A binder for this site, on a conserved domain protein from Cyanophyceae, has to satisfy mixed chemistry. Aromatic and aliphatic side chains lie among arginines, lysines and open backbone groups, so covering the nonpolar surface also means finding partners for its polar neighbours.

Target sequence: MNPLPPPAYPYQFRALGLIKGSLKSIPQTYAQATLVAADGVEYPATPGRAELLRPFTYCIESGHTYWYYVQPQPRSGGTLGLSVIRILALPEEEQDPDLDEPFLPAPEDVEEGFNIRGIVEPHDGFIWVTVRRKPQGNKQFPPLQLRLEGFLPGAVAGEFWDLLAEREGHKLLLVDGSRLLTAVA

The starting minibinder has 91 residues: QEEEEEEAEELREEMQELAPELKERLGEEQGERALALFAKYFKDDPEGALKFMKALLNGEITEDQIEQMLAGSGEDEDDLDSNFEPLEELQ

The predicted pose of the binder on its target:
Amino acid sequence: MNPLPPPAYPYQFRALGLIKGSLKSIPQTYAQATLVAADGVEYPATPGRAELLRPFTYCIESGHTYWYYVQPQPRSGGTLGLSVIRILALPEEEQDPDLDEPFLPAPEDVEEGFNIRGIVEPHDGFIWVTVRRKPQGNKQFPPLQLRLEGFLPGAVAGEFWDLLAEREGHKLLLVDGSRLLTAVA
Amino acid sequence: QEEEEEEAEELREEMQELAPELKERLGEEQGERALALFAKYFKDDPEGALKFMKALLNGEITEDQIEQMLAGSGEDEDDLDSNFEPLEELQ
Repeated sequence: MNPLPPPAYPYQFRALGLIKGSLKSIPQTYAQATLVAADGVEYPATPGRAELLRPFTYCIESGHTYWYYVQPQPRSGGTLGLSVIRILALPEEEQDPDLDEPFLPAPEDVEEGFNIRGIVEPHDGFIWVTVRRKPQGNKQFPPLQLRLEGFLPGAVAGEFWDLLAEREGHKLLLVDGSRLLTAVA
Repeated sequence: QEEEEEEAEELREEMQELAPELKERLGEEQGERALALFAKYFKDDPEGALKFMKALLNGEITEDQIEQMLAGSGEDEDDLDSNFEPLEELQ
């Protein structure tokens, strides 16, 4: 089951996840936090949009549990970094009255999961997935290179796939996949 | 009122003091954009704006992370894929 909303375009590049947890501060830092997931695994987390600068700080200070839409951004040394792009409240929890605009509740029955859409390169026991990013002005962003553990039957390098993955520690485990295109230029 | 004007002036002075360093770190264009966004999103929290600017300048956030954050700003807030290419734009 895909826990994430469908993209606006049928062939949209994507690196998106939904994870439940809380943010805690890192000593002597302000703009970074540790996201502590429900199973206790910790991920470095940063605000992924300028609009989230204040909400991100609020979540650190409150210590409450939220649902986080994240974009996985692998870091050196095998650490899975998370760029937070949206925050939702638990459906049945009251929010802090000091928050000027309360977070929208997550839909009921959501589950954690990752949806990766990109160009695949299969290997023994894992898949590299290339996820292209939009340029900004004259700034080019290198594609994300994501490693998913698992096997994707029938995949050929260069194809565009819609993949579901789950986190296990700092790894992304392939759960399911659908070929969307047989070749991408 | 006069107290609010003094606070606004102090914030502008602190942001102006940090602006050259921010522009050196991000380049002129992205530095100006970052300053505008911080002023917009922290208009009611000048202490927060200053702390975030200092965190950026001391390297707590990488240049790639800041540039991605700036690239996503001003997009549809409901678009979870806004910083990724749609494949349909390819020829």

Its helices rest against the target's Tyr30, Ala50 and Leu53, and its acidic tail runs past the target's Arg86, Arg14 and Phe13. All structures and effects on binding described here are computed, and none has been measured. Each step mutates the reference, the best design up to that point, and is compared with it. Mutations come in pairs, so their separate effects can only be inferred.

The first step puts leucine in place of Glu85 and glutamate in place of Leu87, and the design ranks about the same. Leu85 keeps the backbone hydrogen bonds to the target's Gln12, Phe13 and Arg132, which need no particular side chain. Glu87 still touches the target's Tyr11 and Phe13, but loses Phe160, Leu181 and the backbone pairing with Tyr11. The contacts do not explain why that loss is tolerated. The starting design remains the reference.

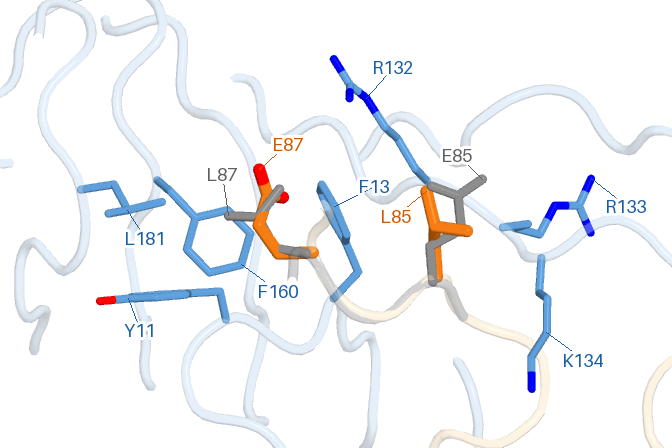
Leucine in place of Glu85 and glutamate in place of Leu87 near the target's Tyr11, Phe13 and Arg132, with old side chains gray, new ones orange and target residues blue. The close-ups each come from a single predicted structure, whose polar contacts are dashed; the text goes by what most predictions agree on, which may be fewer bonds.

Glutamine in place of Asp78, with phenylalanine in place of Glu85, also leaves the ranking essentially unchanged. The neutral glutamine gives up a salt bridge to the target's Arg86, while Phe85 preserves the backbone bonds and reaches the target's Pro135. Binder position 85 appears to accept quite different side chains. Neither mutation is kept.

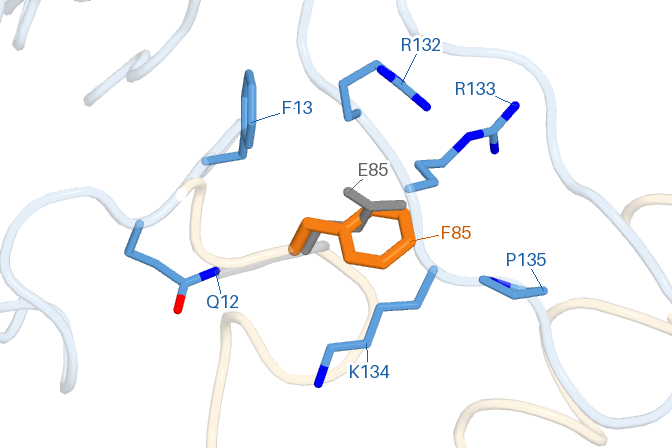
Phenylalanine in place of Glu85, beside the target's Arg132, Lys134 and Pro135.

With aspartate in place of Phe42 and tryptophan in place of Asp81, the design ranks worse and is dropped. In the reference, Phe42 lies against the target's Leu53 and Arg54, and Asp81 forms a salt bridge with the target's Arg14. The mutant cannot be placed reliably on the target, so its contacts are unknown. Putting charge on a nonpolar patch and removing a charge partner are both plausible causes.

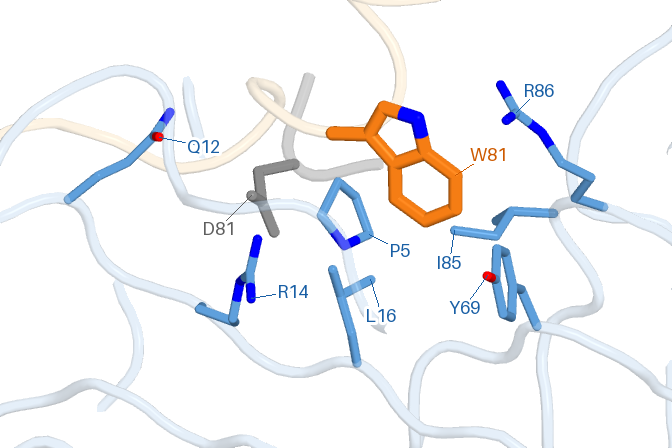
Tryptophan in place of Asp81, shown with the target's Gln12, Arg14 and Leu16.

Asparagine in place of Asp44 and methionine in place of Ala55 make no real difference to the rank. Asp44 only grazes the target's Arg54, and the asparagine finds no lasting partner. Methionine reaches the target's Thr29 and Tyr30 better than alanine does, but the binder's Glu60 and Ile61 lose their packing on the same loop, which may cancel the gain. The reference stands.

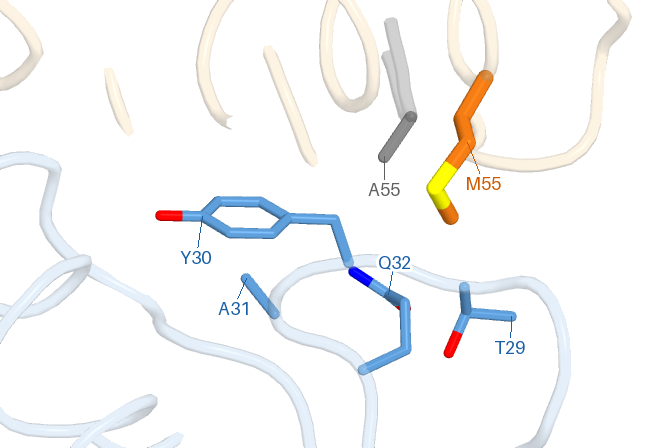
Methionine in place of Ala55, next to the target's Thr29, Tyr30 and Ala31.

Next come glutamate in place of Tyr41 and glycine in place of Ser82, and the design ranks better. In the binder's second helix, Tyr41 lies over the target's Ala50 and Glu51. Glu41 stays against Glu51 and adds a hydrogen bond, involving backbone, with the target's Arg54. Its closeness to a like charge makes the improvement hard to explain from contacts alone. Gly82 keeps the backbone bond to the target's Lys134 and may let the tail bend more easily. Both mutations enter the new reference.

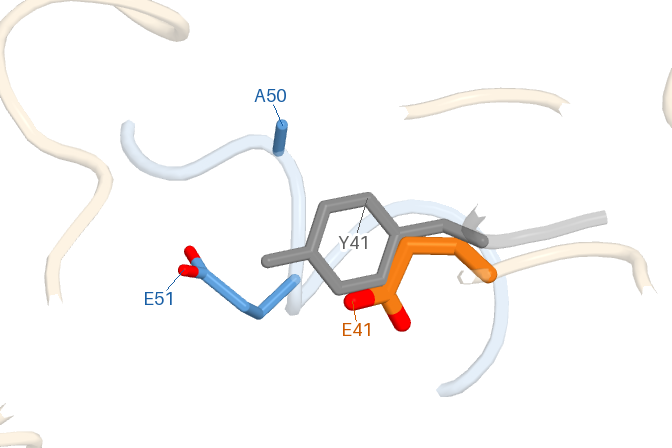
Glutamate in place of Tyr41, beside the target's Ala50 and Glu51.

Aspartate in place of Ser73, together with glutamine in place of Asp81, ranks far worse, and no dependable pose emerges. Ser73 hydrogen bonds to the target's Glu51 and the backbone of Ala50, whereas aspartate would bring a negative charge and no hydroxyl donor. Glutamine cannot reproduce the salt bridge to the target's Arg14. Both replacements of Asp81 thus accompany an uncertain pose, which suggests that its charge matters, though neither is tested alone. The pair is discarded.

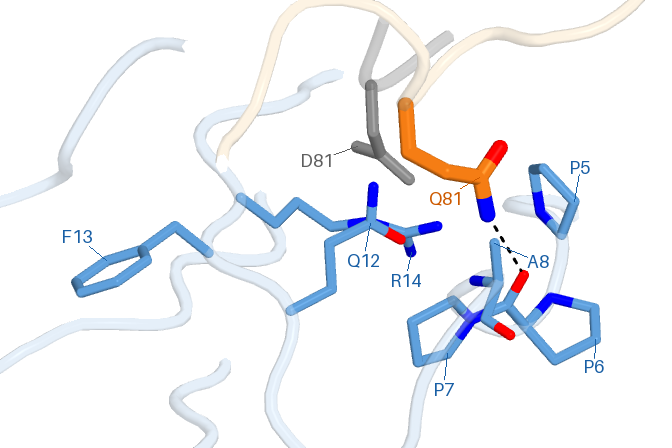
Glutamine in place of Asp81, near the target's Gln12, Phe13 and Arg14.

Tyrosine in place of Glu41 and tyrosine in place of Phe52 give a design that ranks worse. Tyr41 recovers its packing on the target's Ala50 but forfeits the bond to Arg54, and the binder's Asp44 loses the salt bridge it makes to that arginine in the reference. Tyr52 adds a hydrogen bond to the backbone of the target's Tyr30, without a net benefit. The result fits a preference for glutamate at 41, although the new hydroxyl at 52 could carry its own cost. The reference keeps Glu41 and Phe52.

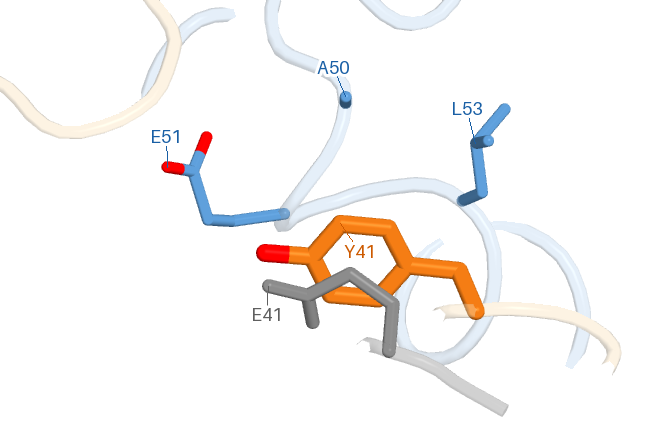
Tyrosine in place of Glu41, with the target's Ala50, Glu51 and Leu53.

In the fourth helix, glutamine in place of Glu67 and glutamine in place of Gly72 leave the design ranking level with the reference. Gln67 still lies along the target's Lys139 and also touches Phe141. Gln72 hydrogen bonds to the target's Gln71, where glycine made little contact with anything. Such a bond may do little more than replace one to water. Neither mutation carries forward.

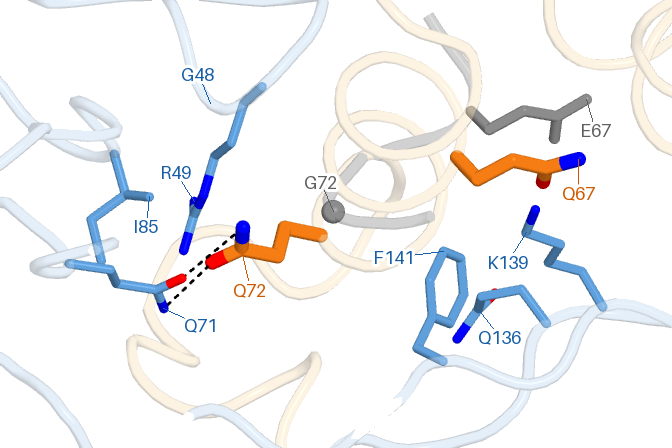
Glutamine in place of both Gly72 and Glu67, shown with the target's Gln71, Lys139 and Phe141.

The design ranks worse with aspartate in place of Glu77 and threonine in place of Leu80. Leu80 fills a largely nonpolar pocket formed by the target's Pro5, Leu16, Tyr69, Ile85 and Arg86. The shorter, more polar threonine reaches only Arg86 and loses the backbone bond to the target's Gln71. Asp77 gains a salt bridge to the target's Arg49, but the binder's Asp78 loses its own to Arg86. The vacated pocket is the likeliest cause, and the reference is unchanged.

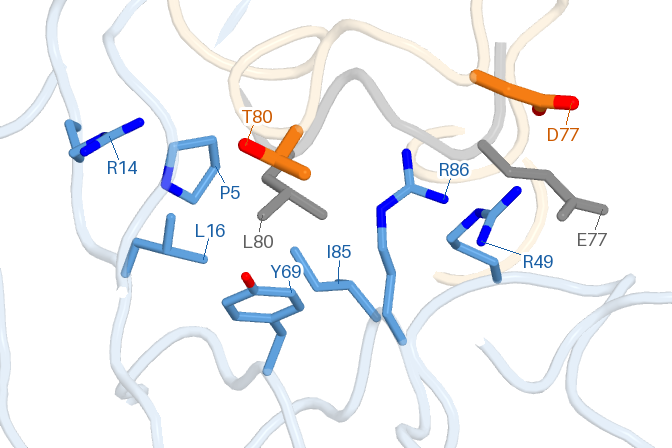
Threonine in place of Leu80 and aspartate in place of Glu77, among the target's Leu16, Arg49, Tyr69, Ile85 and Arg86.

With methionine in place of Ile61 and serine in place of Pro86, the design ranks better. Packing at binder position 61 shifts from the target's Tyr30 to Ala31, and the binder's Phe52 gains contact with the target's Ala31 and Pro47. In the tail, Ser86 keeps proline's contact with the target's Tyr9 and adds Gln12. A flexible methionine and a backbone freed from the proline ring may each settle more readily, even though the binder's Ser73 loses its hydrogen bonds. This design becomes the reference.

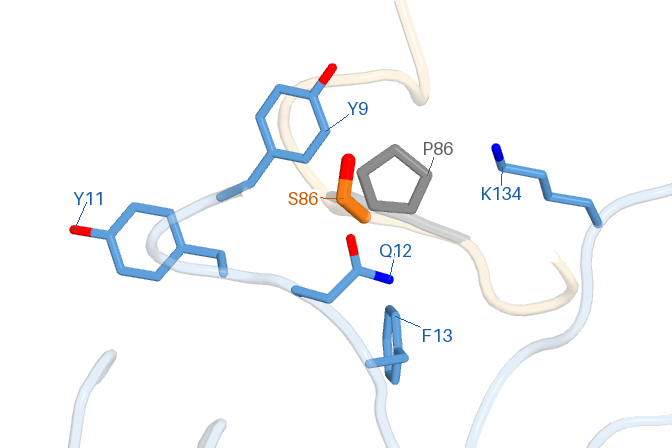
Serine in place of Pro86, near the target's Tyr9, Tyr11 and Gln12.

Leucine in place of Phe38 and alanine in place of Gly72 yield a design that ranks better, and both are adopted. The direct contacts explain little: Leu38 mostly withdraws from the target's Leu53, and Ala72 only brushes the target's Gly48 and Arg49. Alanine favors a helix more than glycine does, so it may steady the end of the fourth helix. Next to it, the binder's Ser73 regains its bond to the backbone of the target's Ala50.

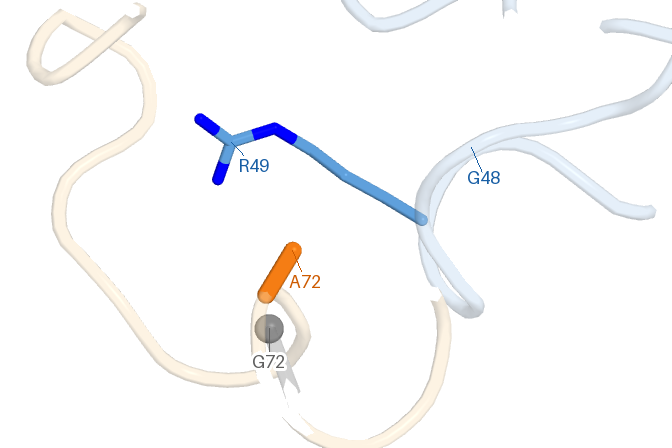
Alanine in place of Gly72, beside the target's Gly48 and Arg49.

Histidine in place of Phe42, paired with proline in place of Ala72, ranks far worse and is set aside. His42 hydrogen bonds to the target's Tyr30 instead of covering Leu53 and Arg54, and the binder's Glu41 comes away from the target's Ala50 and Glu51. Pro72 scarcely meets the target and, lacking an amide hydrogen, may distort its helix. Either could be responsible, though the result agrees with the earlier aspartate in suggesting that position 42 needs a nonpolar side chain.

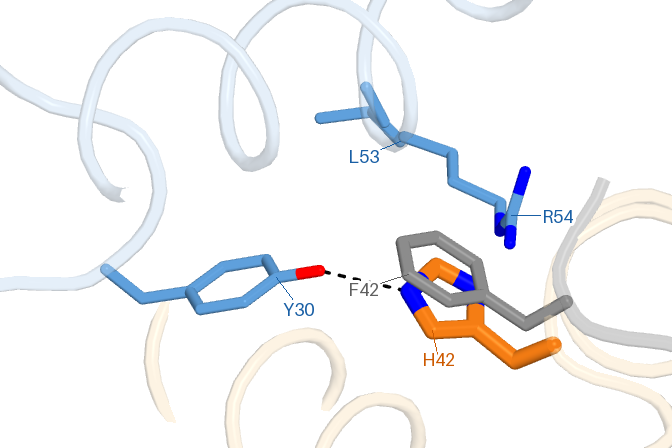
Histidine in place of Phe42, with the target's Tyr30, Leu53 and Arg54.

Isoleucine in place of Glu41 and lysine in place of Glu60 rank far worse. In the reference, Glu60 nestles against the target's loop from Thr29 to Gln32 and hydrogen bonds to the backbone of Tyr30 and Ala31, as suits a carboxylate. Lysine loses those bonds and the packing, keeping the link to Gln32 and finding the backbone of Gln28. Ile41 moves onto the target's Leu53 and loses the Arg54 bond, while the binder's Phe42 loses contact with both. Two neighbouring patches are disturbed at once, and both glutamates stay.

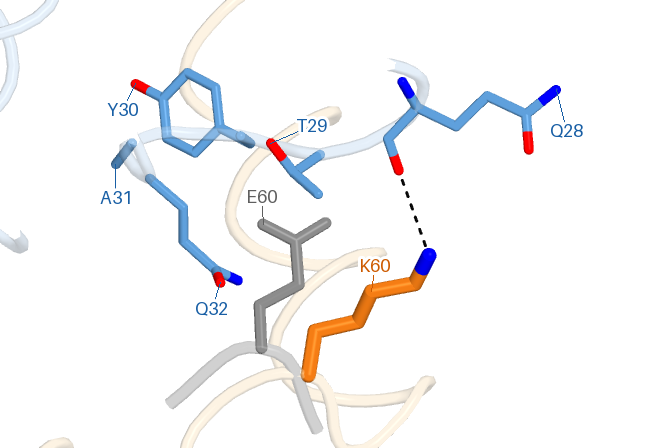
Lysine in place of Glu60, along the target's loop from Gln28 to Gln32.

With glycine in place of Ala72 and proline in place of Ser86, the design ranks worse. Gly72 hardly touches the target, the binder's Ser73 loses its bond to the target's Ala50, and Pro86 contacts the target's Tyr9 but no longer Gln12. These reversals suggest that at least one of Ala72 and Ser86 contributes, without showing which. Both are retained.

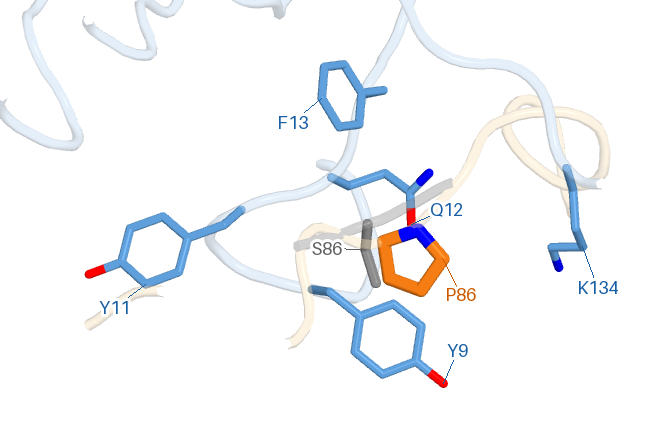
Proline in place of Ser86, near the target's Tyr9, Tyr11 and Gln12.

Phenylalanine in place of Lys51, with aspartate in place of Glu60, ranks worse. Phe51 rests on the target's Tyr30 as lysine does and finds no new partner. Asp60 keeps the charge and the bonds to the target's Tyr30 and Gln32, but loses the bond to Ala31 and the packing on Ala31 and Gln32. Reach as well as charge therefore seems to matter at 60. The reference holds.

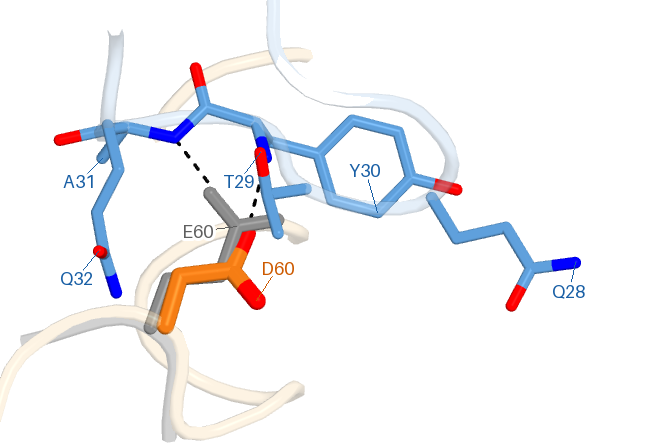
Aspartate in place of Glu60, beside the target's Thr29, Tyr30, Ala31 and Gln32.

Alanine in place of Ser73 and phenylalanine in place of Glu75 rank far worse and are not kept. Alanine has no hydroxyl to bond with the backbone of the target's Ala50. Phe75 gains a backbone bond to the target's Arg49, but replaces an acid near that arginine with a ring that finds no packing. Both may hurt, though these modest contact changes do not fully account for so large a drop.

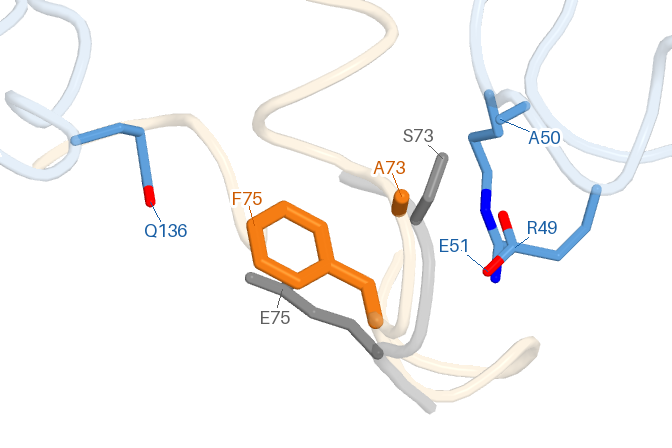
Alanine in place of Ser73 and phenylalanine in place of Glu75, near the target's Arg49, Ala50 and Glu51.

The best design overall is the reference that carries Leu38, Glu41, Met61, Ala72, Gly82 and Ser86. It ranks far better than the start, and its interface is predicted with confidence.

Its sequence is: QEEEEEEAEELREEMQELAPELKERLGEEQGERALALLAKEFKDDPEGALKFMKALLNGEMTEDQIEQMLAASGEDEDDLDGNFESLEELQ

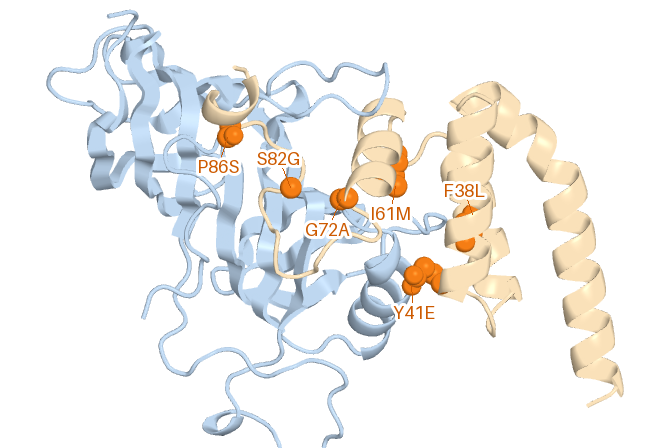
The whole final complex, with the target pale blue, the binder pale orange and the side chains that differ from the start as orange spheres.

For this target, the predictions favor a binder that covers separate nonpolar patches and matches the polar groups between them. On the helices, that means Phe42 over the target's Leu53 and Arg54, Phe52 against its Ala31 and Leu53, and glutamate at 41 despite the target's nearby Glu51. A full-length glutamate at 60 suits the backbone of the target's Tyr30 and Ala31, and a small hydroxyl at 73 suits that of Ala50.

In the tail, the predictions favor leucine at 80 to fill the pocket by the target's Leu16 and Tyr69, and aspartate at 81 for its Arg14. The binder's Phe84 packs extensively among the target's Phe13, Val131 and Leu144, though it is never varied. Position 85 holds through its backbone and tolerates varied side chains, while Ala72 and Ser86 are preferred as a pair over glycine and proline.

The mutations to avoid, each judged alongside a partner, are polar residues at 42, a shortened or positive side chain at 60, proline at 72, loss of the hydroxyl at 73, a small polar residue at 80 and loss of the charge at 81. An extra hydrogen bond or salt bridge is not by itself a reason to expect tighter binding.